# Tuning a minibinder against a Pseudomonas DUF4440 protein

The target is a DUF4440 domain-containing protein from Pseudomonas, and the sequence used here may be just one domain of it.

Target sequence: MKLKTGLACAALMLLTACGTFKPKSDDQIVTDRGEQRLQALKQGDYEKAYSFMSPTYRATSSLDRFKATVGRGAAMMQDYKVGEAKCEVDTCTLQVSANYHFLDKGARVPTKPMTVPRTNLERWIKVDGDWWFVKID

Starting binder, an 81-residue helical miniprotein: NKELFIQAINIIRFGQDIIDELKDFGDDDDDDKIIKKIEKGMKSLKKVSDKYEKSGGDDEELEEELKEAARNLIDAILDLQ

The site spans a helical stretch of the target (Arg65, Ala68, Thr69, Arg72), strand residues (Tyr100, Val116, Arg118) and nearby loops (Met76, Phe102, Pro110, Lys135). It mixes hydrophobic surface with positive charge, and the binder meets it mainly through helices 1 and 3.

All structures and effects described here come from computer prediction, with no binding measured. Each mutant is made from, and compared with, the best design so far, called the template.

## 1. L22Q/D30Y/Q81Y

Binder Leu22 rests on target Thr69, Asp30 grazes target Asp137, and the terminal Gln81 hydrogen-bonds to target Tyr100. Where these substitutions are made, predicted affinity falls sharply, so the starting design remains the template.

Gln22 and Tyr30 both engage target Arg65, while Tyr81 lies against target Val70 and Gly73 without the Tyr100 bond. Binder Ile74 also loses target Met76. Disturbed hydrophobic packing may outweigh the new contacts, though no substitution can be singled out.

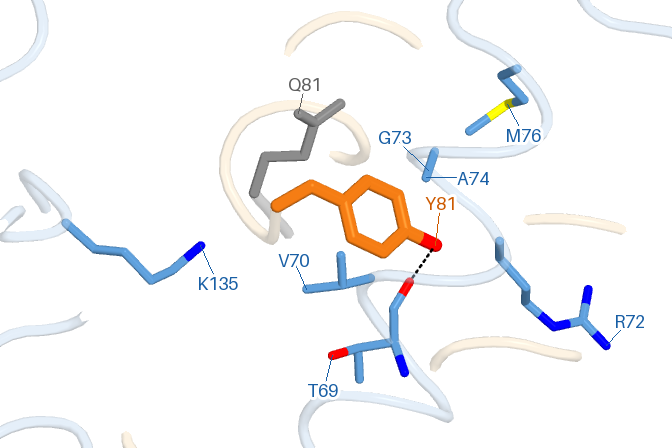
Q81Y near target Val70, Gly73 and Lys135, with the old side chain gray, the new one orange and target residues blue. Only one of the repeated predictions is pictured each time, with dashes for its possible hydrogen bonds; only those that persist from model to model count as bonds in the text.

## 2. E21D/I74F/L78I

In helix 1, Glu21 touches target Ala68 and forms a salt bridge with Arg72. In helix 3, Ile74 contacts target Met76 and Val116, and Leu78 contacts target Gly73, Met76, Tyr100 and Arg118. This variant is predicted to be a stronger binder and becomes the template.

Asp21 keeps the salt bridge, and Ile78 sits on target Tyr100, Val116 and Arg118. Phe74 retains the old contacts and adds target Tyr100, His101, Phe102 and Met114. Its ring plausibly fills this largely hydrophobic patch better, but the credit belongs to the set.

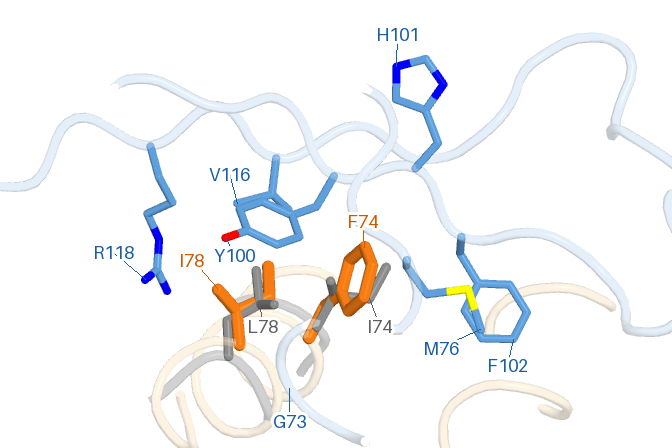
I74F and L78I among target Met76, Tyr100, Phe102, Val116 and Arg118.

## 3. Q81A

Binder Gln81 lies against target Gly73, Ala74 and Tyr100, hydrogen-bonding to Tyr100 and, through backbone, to Lys135. The predicted effect of Q81A on binding is neutral, and the template stays.

Ala81 keeps the packing and the backbone bond. The lost Tyr100 hydrogen bond therefore seems dispensable.

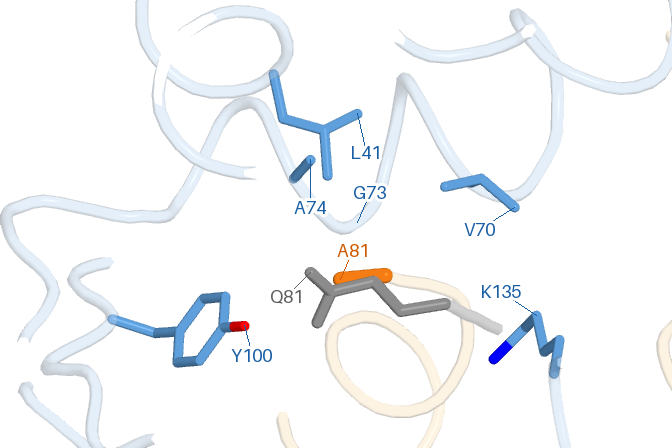
Q81A beside target Gly73, Ala74, Tyr100 and Lys135.

## 4. R13M/F14S/D79P

Binder Arg13 skims target Asp104, Phe14 covers target Arg72, Met76 and Phe102, and Asp79 pairs with target Arg118. By prediction, these substitutions probably impair binding severely, and they are dropped.

Met13 finds no lasting partner, Ser14 hardly reaches the target, and Pro79 loses the salt bridge. Proline may also distort the end of helix 3, so several causes are plausible.

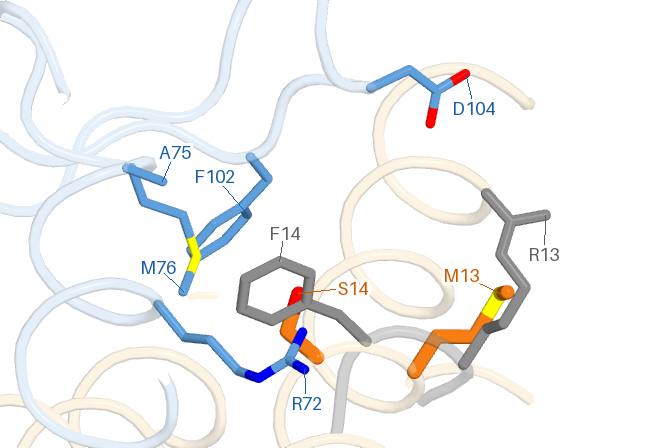
F14S and R13M facing target Arg72, Met76, Phe102 and Asp104.

## 5. D79E

Binder Asp79, near the end of helix 3, forms a salt bridge with target Arg118. Where D79E is made, computed affinity slips, and the template keeps aspartate.

Glu79 only brushes Arg118, and binder Glu3 and Gln7 lose their contact with target Pro110. Since the charge is unchanged, the extra methylene probably misplaces the carboxylate. A conservative substitution can still break a salt bridge.

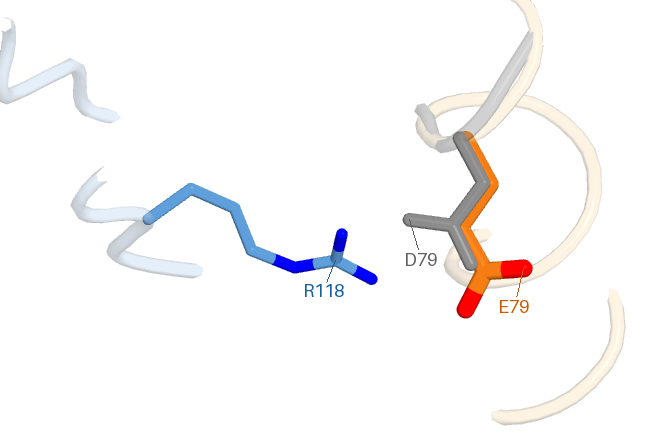
D79E next to target Arg118.

## 6. Q7T/I18T/A70V

Binder Gln7 touches target Pro110 and Pro113 and hydrogen-bonds to the backbone of Lys112 and Met114. Ile18 leans on target Arg72, and Ala70 on target Met114. The variant is modelled as a weaker binder than the template and is set aside.

Thr18 adds a hydrogen bond to Arg72 and Val70 keeps Met114, but Thr7 makes only slight contact with Pro110. Threonine may be too short to reach the loop backbone as glutamine does.

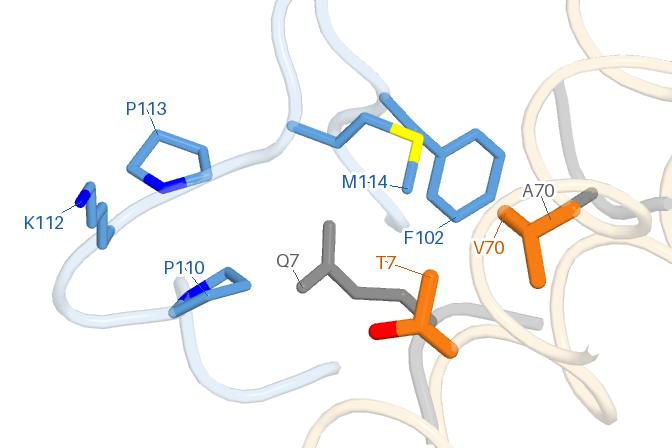
Q7T and A70V near target Pro110, Lys112, Pro113 and Met114.

## 7. D17S/I18V/R71Y

Binder Asp17 grazes target Arg72, Ile18 rests against that same arginine, and Arg71 lies on target Val116. The computed effect on binding is neutral, leaving the template unchanged.

Ser17 and Val18 behave much like their predecessors, while Tyr71 adds target Met114. An extra contact does not by itself guarantee a predicted gain.

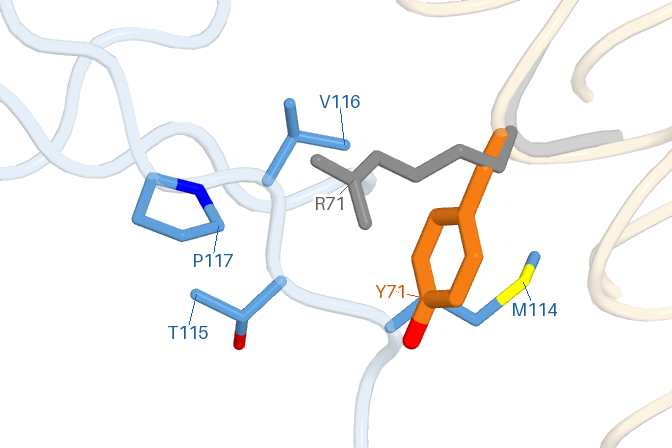
R71Y beside target Met114 and Val116.

## 8. E3G

At the start of helix 1, Glu3 touches target Pro110 and hydrogen-bonds to the backbone of Thr111 and Lys112. E3G probably makes no difference to predicted binding and is not adopted.

Gly3 keeps only a faint contact with Thr111. The glutamate's bonds seem to add little, perhaps because water competes for them at the interface edge.

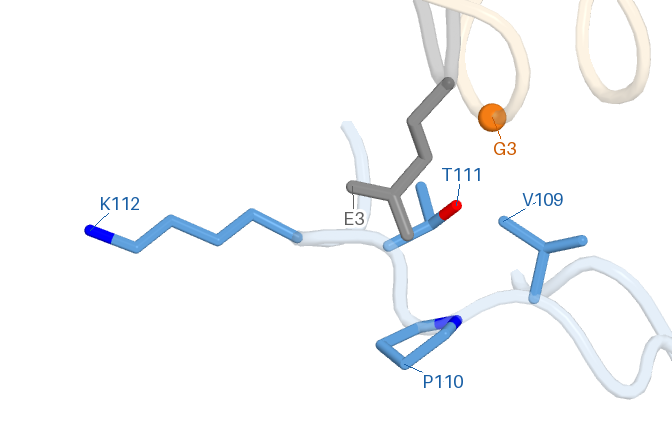
E3G alongside target Pro110, Thr111 and Lys112.

## 9. I18L/F25V/D31E

Binder Ile18 contacts target Arg72, Phe25 spans target Asp64, Arg65 and Ala68, and Asp31 in helix 2 pairs with target Arg65. With these substitutions, expected affinity drops steeply, and the template stands.

Leu18 keeps its contact and Glu31 bridges both target Arg65 and Lys135, but Val25 reaches only Arg65. Losing the ring's coverage of the target helix is a likely cost, although helix 1 also rearranges its loop contacts.

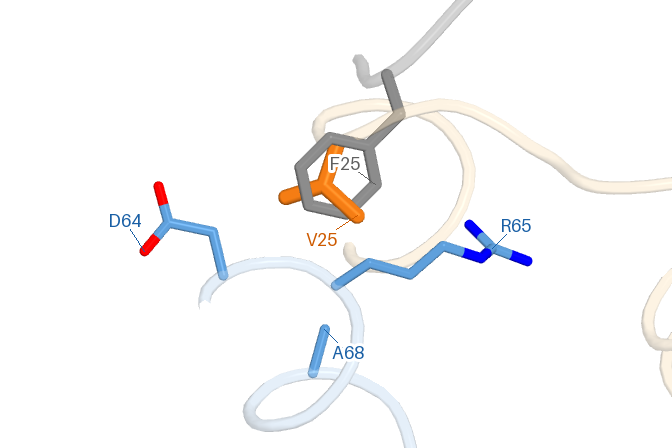
F25V against target Asp64, Arg65 and Ala68.

## 10. I18V

Binder Ile18 sits against target Arg72. The I18V variant is no different from the template in predicted binding, so isoleucine stays.

Val18 makes the same contact. As in mutant 7, the extra methyl group appears unnecessary.

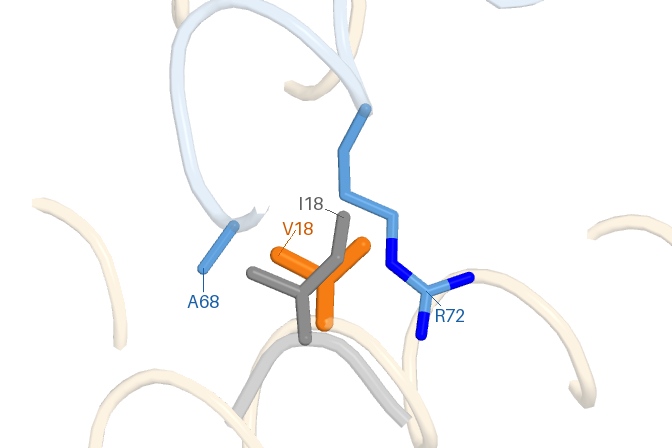
I18V near target Ala68 and Arg72.

## 11. Q7R/D79G/L80Y

Binder Gln7 hydrogen-bonds to the backbone of target Lys112 and Met114, and Asp79 pairs with target Arg118. Leu80 touches target Thr69 and makes a backbone bond to Lys135. The modelled effect on binding is a large reduction, and the mutant is discarded.

Tyr80 adds packing with target Val70 and Lys135, but Arg7 loses the loop hydrogen bonds and Gly79 the salt bridge. Weakening both ends of the interface may explain the result.

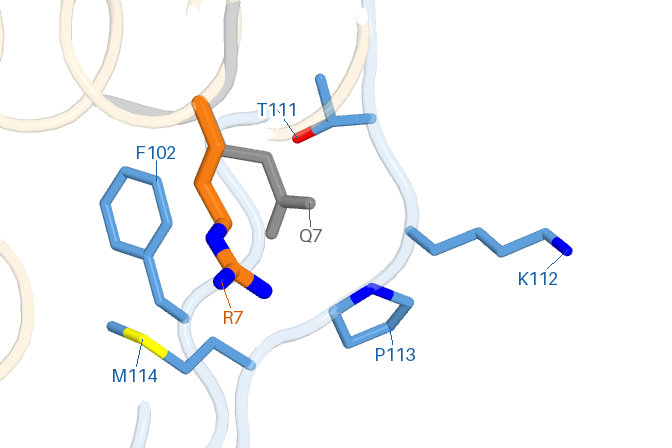
Q7R near target Thr111, Lys112 and Met114, with the old binder laid onto the new pose.

## 12. K67Y

Lys67, in binder helix 3, has no stable contact with the target. K67Y probably improves binding, according to the prediction, and is carried forward.

Tyr67 settles against target Met114. As the sole substitution, it accounts for the gain, presumably by covering hydrophobic surface that the flexible, charged lysine left unused.

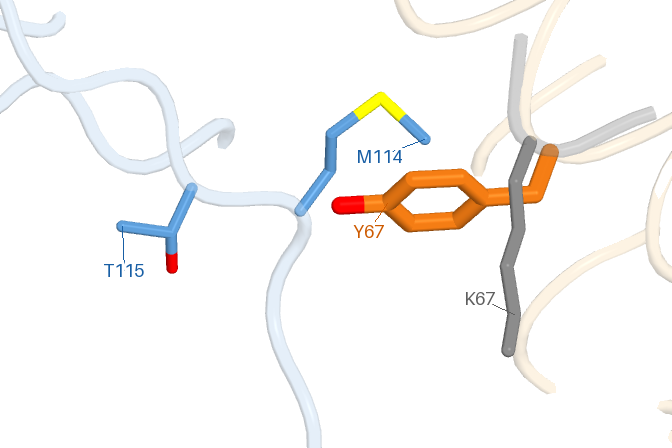
K67Y beside target Met114 and Thr115.

## 13. E3L/D28N/E63G

Binder Glu3 touches target Thr111 and bonds to the Lys112 backbone. Asp28, in a loop, skims target Arg65, and Glu63 in helix 3 has no regular partner. Where these substitutions are made, predicted affinity climbs, giving a new template.

Leu3 meets target Gly106 and Ala107, Asn28 bonds to the target Thr60 backbone and lies against Arg65, and Gly63 grazes target Val109. Binder Leu4 gains target Ala107, and Gln7 now hydrogen-bonds to target Asp104. A better fit to this loop may be responsible, but the individual contributions are unresolved.

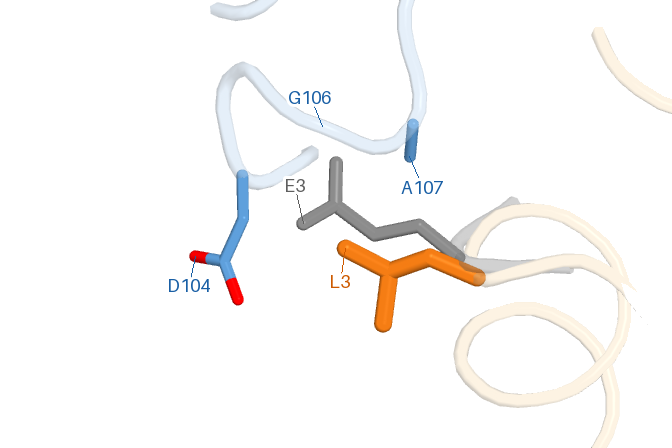
E3L near target Asp104, Gly106 and Ala107, with the old binder laid onto the new pose.

## 14. Q7G/D17E/L22D

Binder Gln7 lies along target Leu103 and hydrogen-bonds to Asp104. Asp17 now pairs with target Arg72, and Leu22 touches target Thr69. This variant is predicted to be a much weaker binder and is not kept.

Glu17 preserves its salt bridge and Asp22 gains one with target Arg65. However, Gly7 loses the hydrogen bonds, and binder Leu3 and Leu4 let go of target Ala107. Added charge pairing apparently cannot offset a looser loop, and glycine may also destabilize helix 1.

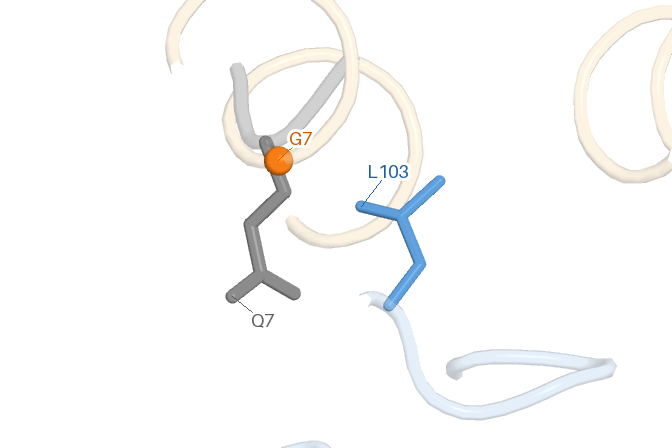
Q7G next to target Leu103, with the old binder laid onto the new pose.

## 15. R71L/I78W/Q81L

Binder Arg71 contacts target Phe102 and Val116, close to the like-charged Arg118. Ile78 sits on target Tyr100, Val116 and Arg118, while Gln81 bonds to target Gly73, Tyr100 and Lys135. The predicted effect on binding is a marked reduction, so the template holds.

The binder shifts position. Leu71 keeps only Val116, Trp78 trades Val116 for target Asn120, and Leu81 touches only Gly73. Tryptophan may be too bulky here, displacing the binder enough to pull its Leu3 off the target loop.

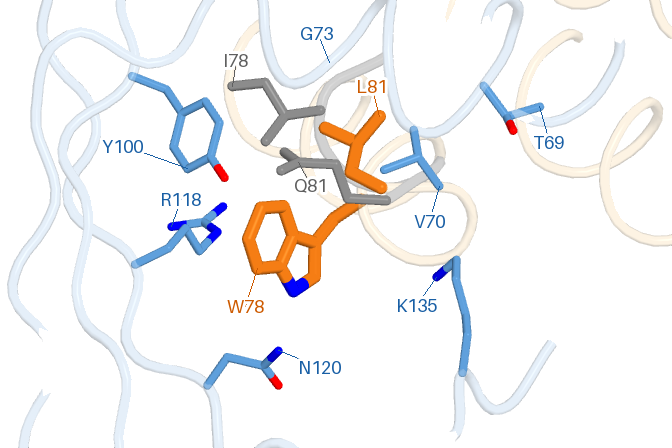
Q81L and I78W near target Gly73, Tyr100, Arg118 and Asn120.

## 16. F14H/E68R/D79Q

Binder Phe14 rests on target Arg72, while Glu68 and Asp79 form salt bridges with target Lys112 and Arg118, respectively. These substitutions probably impair binding greatly in the model, and none is retained.

His14 contacts target Met76 instead, Arg68 has no steady partner, and Gln79 loses its bridge. Removing acids and adding an arginine likely suits this basic surface poorly.

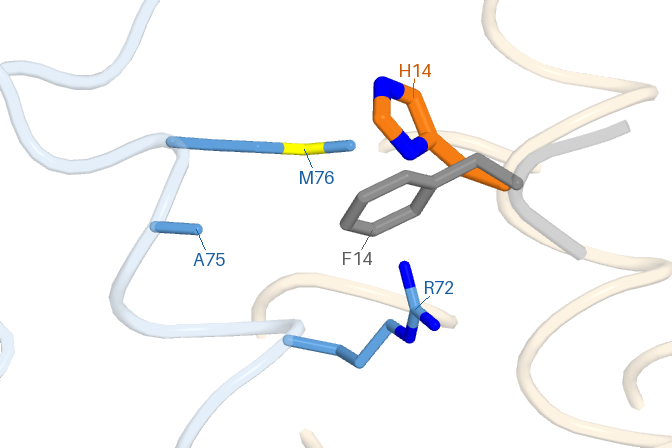
F14H facing target Arg72, Ala75 and Met76.

## 17. N10G/I78V/Q81A

Binder Asn10 has no consistent target contact, Ile78 lies on target Tyr100, Val116 and Arg118, and Gln81 bonds to target Gly73, Tyr100 and Lys135. Computed affinity declines with these substitutions, and the template is unchanged.

Gly10 brushes target Phe102, Val78 loses Val116, and Ala81 keeps its packing but no hydrogen bonds. Q81A alone was neutral in an earlier template, so suspicion falls on the smaller valine or the helix-weakening glycine.

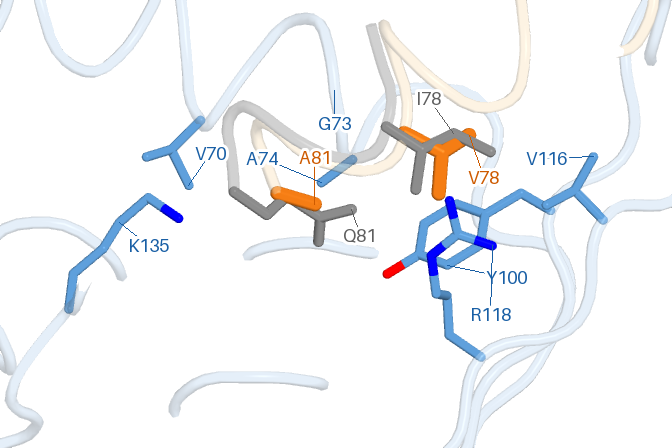
Q81A and I78V near target Gly73, Tyr100, Val116 and Arg118.

## The resulting design

The best design is mutant 13, which carries E3L/E21D/D28N/E63G/K67Y/I74F/L78I. It is predicted to bind far better than the starting design, and its interface is modelled with confidence.

Final sequence: NKLLFIQAINIIRFGQDIIDDLKDFGDNDDDDKIIKKIEKGMKSLKKVSDKYEKSGGDDEELGEELYEAARNLFDAIIDLQ

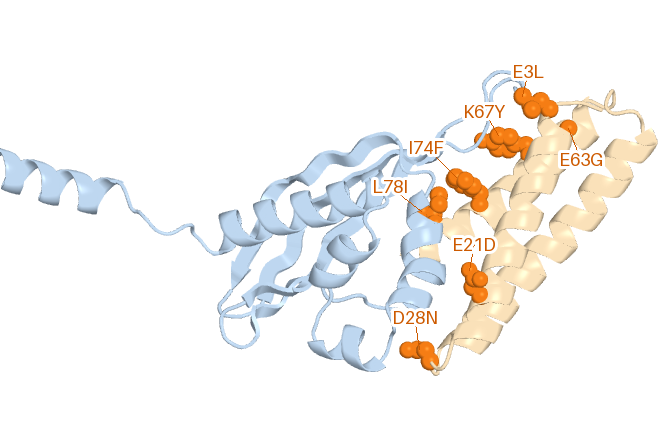
The whole final complex, with the target pale blue, the binder pale orange and side chains that differ from the start as orange spheres.

## What this target wants from a binder

The predictions favor aromatic side chains on helix 3. Binder Phe74 covers the target patch formed by Met76, Tyr100, Phe102 and Val116, with a medium-sized Ile78 beside it. Tyr67, the only gain traced to a single substitution, ends up among target Phe102, Leu103, Val109, Lys112 and Pro113.

On helix 1, they favor leucines at 3 and 4 against the target loop around Ala107, a hydrogen-bonding Gln7, and hydrophobic Phe14, Leu22 and Phe25 along the target helix. Most of this evidence comes from combined substitutions.

The favored designs also answer the target's basic residues with acids: binder Asp17 and Asp21 for Arg72, Asp31 for Arg65, Glu68 for Lys112, and Asp75 and Asp79 for Arg118. Position 79 appears especially exacting, since even glutamate lowers predicted affinity. By contrast, valine at 18 and alanine at 81 are each tolerated alone.

The predictions argue against replacing binder Gln7, Phe14 or Asp79, shrinking Phe25, making Leu22 polar, or crowding positions 78 and 81 with bulky side chains.